Scientist: The target is a DUF1844 domain-containing protein from a Candidatus Bathyarchaeota archaeon, or possibly one domain of it. The site spans a helical surface and a strand near the N-terminus.

Target sequence: MSDEFQQIDLLDLEIEEIFRFFIGLTSNKALQYLGISLKEGETVEKDLVRSRLAIDITDYLVKKMDPYLEDEEETHLKQMVSNLQFTYFRESN

Starting 91-residue minibinder: MSREEILRKLREIEEKTGLPLAPFFARASKDAESRAKVLAMIRRVAEGEGEPFSVELPPVKAEERAGVLLLLGQLRAATEEQRRAIRRAFQ

Modelled complex:
């Protein structure tokens, strides 16, 4: 009986498990490309082209995952995508 | 640390980083044992651990695994600024 973390090769995951991991990756990359600085007075360069790409891919993955998502997870992920899309609109105008 | 205290800290981190940790943590950790394991995972990723093409999964229940994988993806992409914010929150 082990309480320790287990190292798992990404290629050993099922495809829908890999896509959950990717949704996490691309959503955080989208936030990064939106250029929000954590430090007062520091300028963080936005990359709205890459942000839009990351958001669109995240949205696509969430939609394709729909048959694998429980209702609560689906609501959360769609809300996350909507929040990213809103932030992109705000930063691009 | 209680669930409420963990969520409060995660919301503070979320305010600073934009990283939506609290909703994913709530989904990934439905009981006290799983919550402790997922929190430990968050702290380990904040320390910069991990191989490029693998993930280090905490021993959680199968129904929690999906939320943990999503959260790991977000944390794996975390910037050094985000990792520092997480570390400070749990000092």
């Amino acid at each position: 009986m082990s309480d320790e973390f287990q190292q798992i090769d990404l290629l050993d995951l099922e495809i829908e498990e890999i896509f959950r991991f990717f949704i996490g990756l691309t959503s955080n990359k989208a936030l990064q490309y939106l250029g929000i600085s954590l430090k007062e007075g520091e300028t963080v360069e936005k990359d709205l082209v890459r942000s839009r790409l990351a958001i669109d891919i995240t949205d696509y993955l969430v939609k394709k995952m729909d048959p694998y998502l429980e209702d609560e997870e689906e609501t959360h992920l769609k809300q996350m995508v909507s929040n990213l899309q809103f932030t992109y609109f705000r930063e691009s105008n | 640390m209680s669930r409420e205290e963990i969520l409060r800290k995660l919301r503070e981190i979320e305010e600073k980083t934009g990283l939506p940790l609290a909703p994913f943590f709530a989904r990934a950790s439905k009981d006290a044992e799983s919550r402790a394991k997922v929190l430990a995972m968050i702290r380990r990723v904040a320390e910069g651990e991990g191989e490029p093409f693998s993930v280090e999964l905490p021993p959680v229940k199968a129904e929690e695994r999906a939320g943990v994988l999503l959260l790991l993806g977000q944390l794996r992409a975390a910037t050094e600024e985000q990792r520092r914010a997480i570390r400070r929150a749990f000092q």

Colleague: The structures are all computed, and every change in binding is a judgment drawn from a predicted interface, not a measurement.

Scientist: The first trial changes binder V to L at position 55 and L to I at 70. V55 pairs backbones with target I8 and touches L10 and F21; helical L70 contacts target R20, I23 and L77.

Colleague: Computed binding goes up, making this the running best. L55 keeps its contacts, I70 loses target I23, and binder R27 gains a salt bridge to target E70. The fit may be subtly better, but neither mutation is isolated.

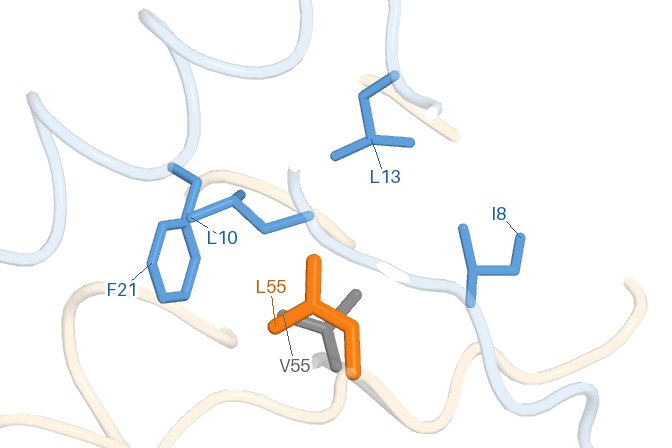
V to L at 55 near target I8, L10 and F21, with the old side chain gray, the new orange and target residues blue. Only one of the repeated predictions is pictured each time, with dashes for its possible hydrogen bonds; the text counts only contacts that most of the models share.

Scientist: What about G to L at 73? This helical glycine grazes target F21, G24 and L25.

Colleague: Computed binding drops sharply, and no reliable complex emerges. The helices probably sit too close here for leucine.

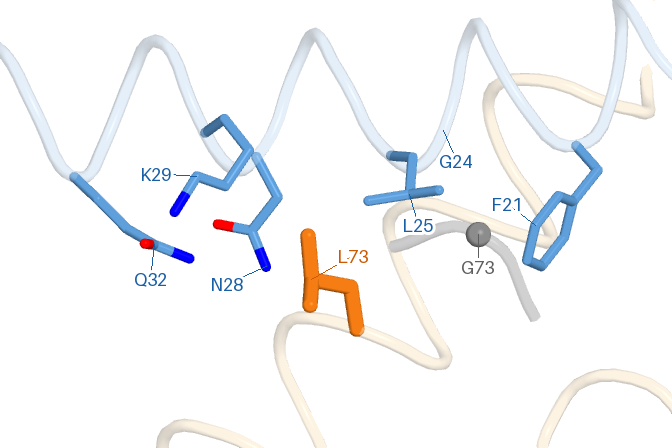
G to L at 73, overlaid on the earlier pose near target F21, G24 and L25.

Scientist: Next door, Q to L at 74? The glutamine rests on target G24 and makes a backbone hydrogen bond with N28.

Colleague: Computed binding holds steady, so Q74 stays. Leucine keeps both contacts and adds packing against target N28, while binder F24 loses target H76. The side-chain amide seems dispensable.

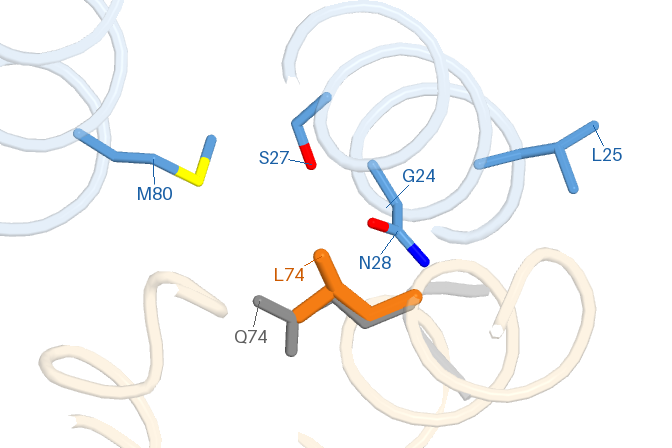
Q to L at 74 beside target G24 and N28.

Scientist: Now G to L at 18, L to R at 69 and A to S at 77. G18 skims target L31, L69 touches E17, and A77 nestles against L25, N28 and K29, with a backbone hydrogen bond to Q32.

Colleague: Down goes computed binding, a long way, leaving no trustworthy pose. Arginine might seem suited to target E17, but any of the three could disturb close packing.

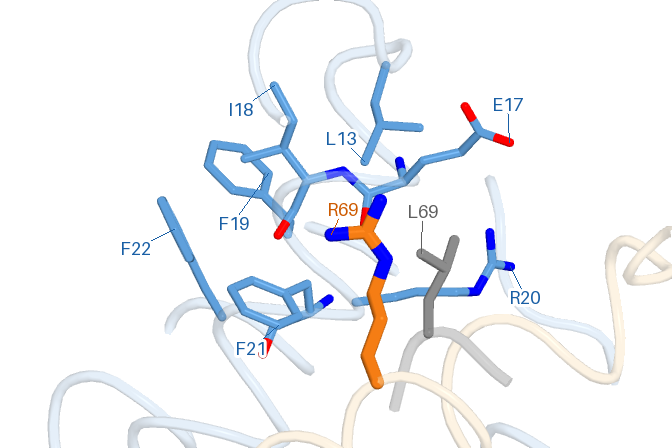
L to R at 69, overlaid on the earlier pose near target E17, R20 and F21.

Scientist: And L to A at 72, where the helical leucine lies against target F21?

Colleague: That sends computed binding far down. Alanine still touches the ring, and a few contacts appear elsewhere, but it presumably buries much less hydrophobic surface.

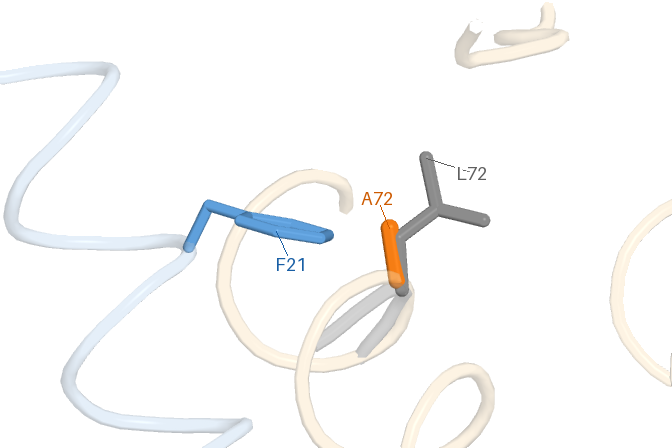
L to A at 72 beside target F21.

Scientist: Take S to L at 54, L to I at 57 and E to W at 81. In the strand, S54 hydrogen-bonds to target Q7, while L57 pairs with Q6 and touches I8. Helical E81 contacts target L38 and hydrogen-bonds to its backbone.

Colleague: Computed binding climbs greatly, and all three enter the running best. L54 touches target Q7 without the hydrogen bond, I57 keeps its contacts, and W81 spreads over target L38, K39 and E40. Extra packing or isoleucine's preference for strands could contribute.

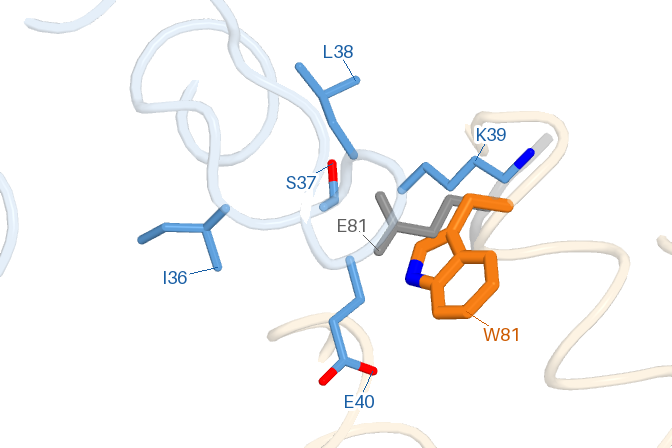
E to W at 81 beside target L38, K39 and E40.

Scientist: Then T to F at 17, I to A at 70 and W to E at 81? T17 brushes target I36 and S37, I70 contacts R20, E73 and L77, and W81 covers that L38 loop.

Colleague: Computed binding falls steeply. F17 stays marginal, E81 has no consistent partner, and A70 only grazes target R20 and G24. Lost packing at 70 is a plausible cause, though untested alone.

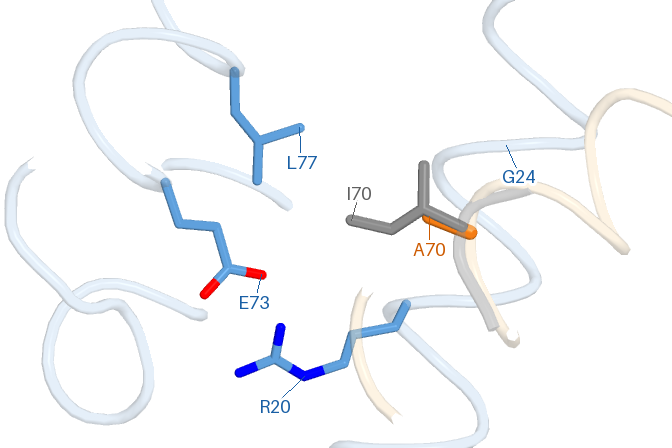
I to A at 70 near target R20, E73 and L77.

Scientist: How about D to V at 31, a loop position with no lasting target contact?

Colleague: Computed binding rises, and V31 joins the running best. Valine makes no lasting contact either, and binder I70 loses target E73, so the contacts don't explain the gain.

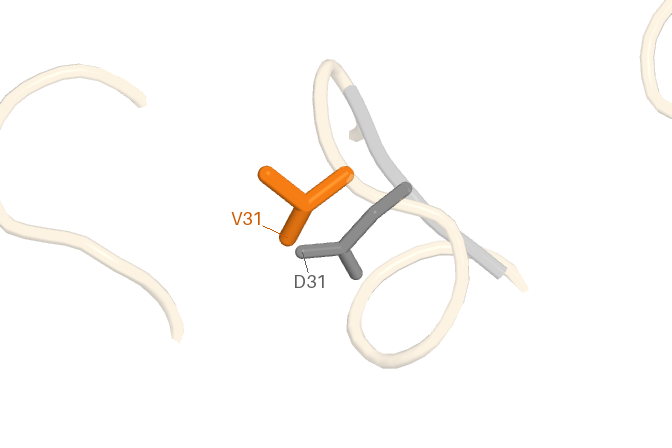
D to V at 31, with no target residue near enough to show.

Scientist: Suppose P to S at 58 and R to Y at 76. The loop proline touches target F5, and the helical arginine touches F21.

Colleague: Computed binding goes down. Y76 adds target L25, but S58 lets go of F5, and binder F53 and L55 lose their backbone hydrogen bonds to the target. Proline's rigidity may help hold the strand in place.

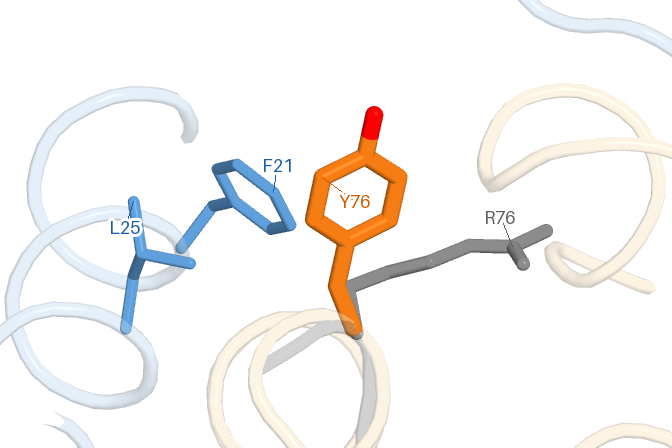
R to Y at 76 beside target F21 and L25.

Scientist: Consider A to V at 36, L to H at 55 and A to D at 77. A36 has no regular target partner, L55 pairs with target I8 and touches F21, and A77 sits against L25, N28 and K29.

Colleague: The drop in computed binding is large, with no dependable pose. Polar histidine in a hydrophobic spot, or a charge in alanine's snug space, could be responsible.

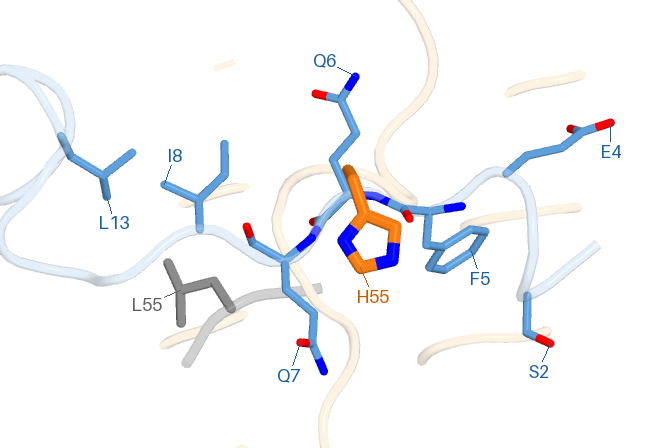
L to H at 55, overlaid on the earlier pose near target I8 and L13.

Scientist: What of G to Y at 18, A to W at 66 and W to Q at 81? G18 skims target L31 and I36, A66 touches R20, and W81 lies along S37 to E40.

Colleague: Computed binding ends up much lower. Y18 now presses on both neighbours and W66 adds target E73, but Q81 keeps only L38, and binder R27 loses packing against target E70 and E73. The new bulk may displace useful contacts.

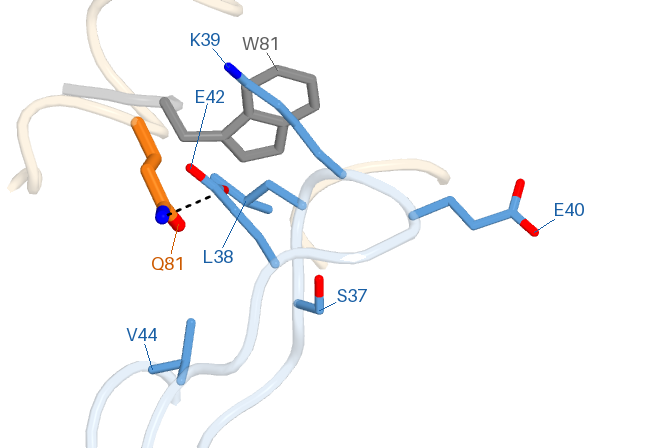
W to Q at 81 beside target S37, L38, K39 and E40.

Scientist: Another trial has F to W at 24, M to D at 41 and L to V at 55. Helical F24 contacts target H76, L77 and M80, M41 touches F5, and L55 meets I8 and F21.

Colleague: Computed binding sinks a long way. W24 loses target M80, D41 hardly reaches F5, and V55 keeps its backbone pairing but loses F21. Thinner hydrophobic packing at several places is the likely cost.

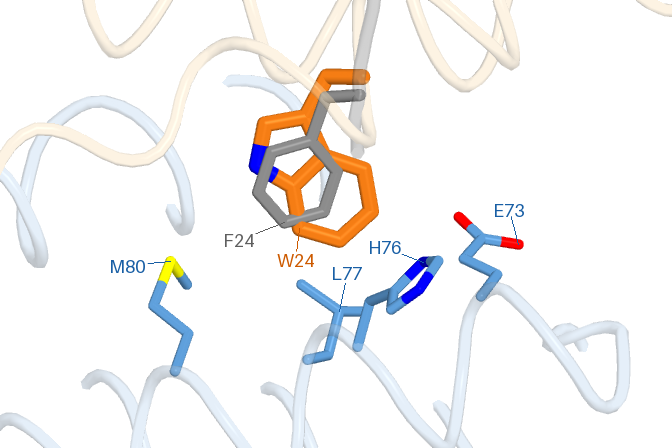
F to W at 24 near target H76, L77 and M80.

Scientist: And L to S at 55, A to V at 66 and I to K at 70? L55 contacts target I8 and F21, A66 touches R20, and I70 touches R20 and L77.

Colleague: Computed binding plunges, and the pose becomes uncertain. Serine offers little hydrophobic surface, and lysine would bring positive charge near target R20; either might hurt, as might valine.

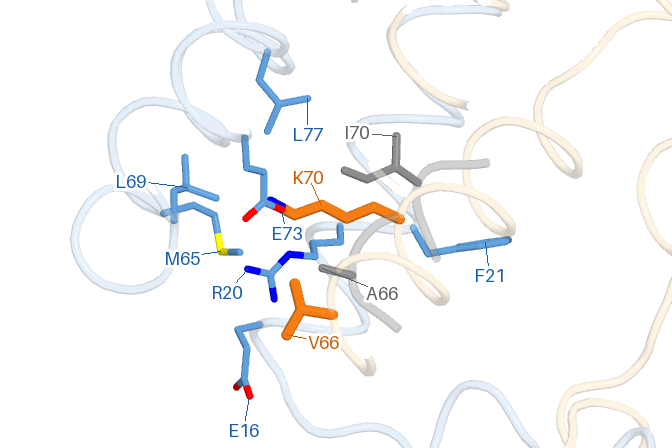
I to K at 70 and A to V at 66, overlaid on the earlier pose near target R20, E73 and L77.

Scientist: Now F to G at 24, P to R at 52 and A to V at 78. F24 covers target H76, L77 and M80. In loops, P52 grazes target F21, and A78 grazes N28 and Q32.

Colleague: There is a large fall in computed binding and no convincing complex. Glycine removes the ring and may destabilize the helix, although the other mutations could share the blame.

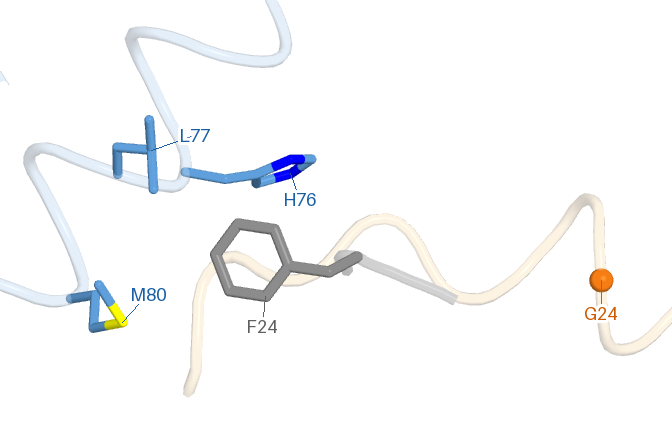
F to G at 24, overlaid on the earlier pose near target H76, L77 and M80.

Scientist: What does A to L at 40 do? This helical alanine only brushes target M1 and F5.

Colleague: It takes computed binding far down. Leucine does pack against target F5, but binder T79 loses its hydrogen bond to target S37, and W81 loses E40. Perhaps the added bulk shifts the binder.

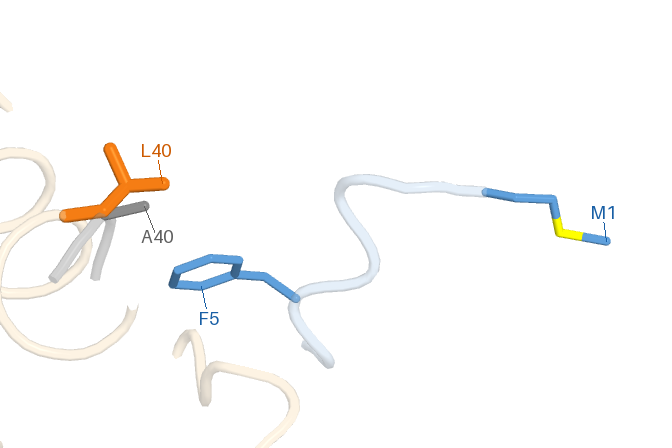
A to L at 40 near target M1 and F5.

Scientist: How about A to S at 66, Q to I at 74 and W to E at 81? A66 touches target R20, Q74 meets G24 and N28, and W81 spans S37 to E40.

Colleague: Computed binding goes up, and all three are kept. S66 adds a hydrogen bond to target E73, I74 adds packing against N28, and binder Q82 hydrogen-bonds to target Q32. These gains may outweigh E81 giving up its loop contacts and sitting near the like-charged target E42. Tryptophan there is evidently not essential.

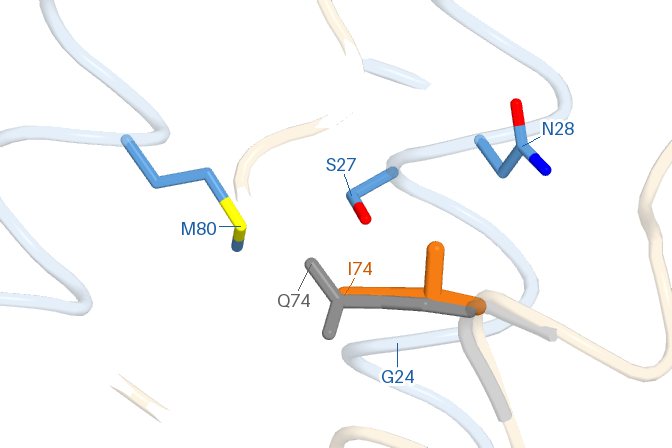
Q to I at 74 beside target G24 and N28.

Scientist: Which design comes out best overall?

Colleague: That one, with computed binding far above the start. It carries V31, L54, L55, I57, S66, I70 and I74, with position 81 back at glutamate.

Final sequence: MSREEILRKLREIEEKTGLPLAPFFARASKVAESRAKVLAMIRRVAEGEGEPFLLEIPPVKAEERSGVLILLGILRAATEEQRRAIRRAFQ

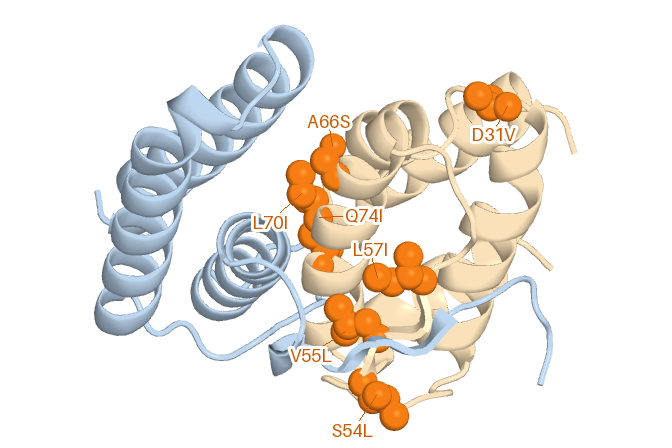
The final complex, with the target pale blue, the binder pale orange and side chains changed from the start as orange spheres.

Scientist: So what does this target want?

Colleague: The predictions favor backbone pairing of binder 53, 55 and 57 with target L10, I8 and Q6. They favor hydrophobic cover: leucines at 55 and 72 on target F21, isoleucine at 70 near L77, phenylalanine at 24 on H76, L77 and M80, and methionine at 41 and proline at 58 on F5. Binder R27 and R65 supply salt bridges to target glutamates, and a small serine at 66 reaches target E73.

The clearest things to avoid, each tested alone, are leucine's bulk at 73 or 40 and trimming L72 to alanine. Grouped mutations suggest, less firmly, keeping alanine at 77 and keeping polar or charged side chains away from 55 and 70.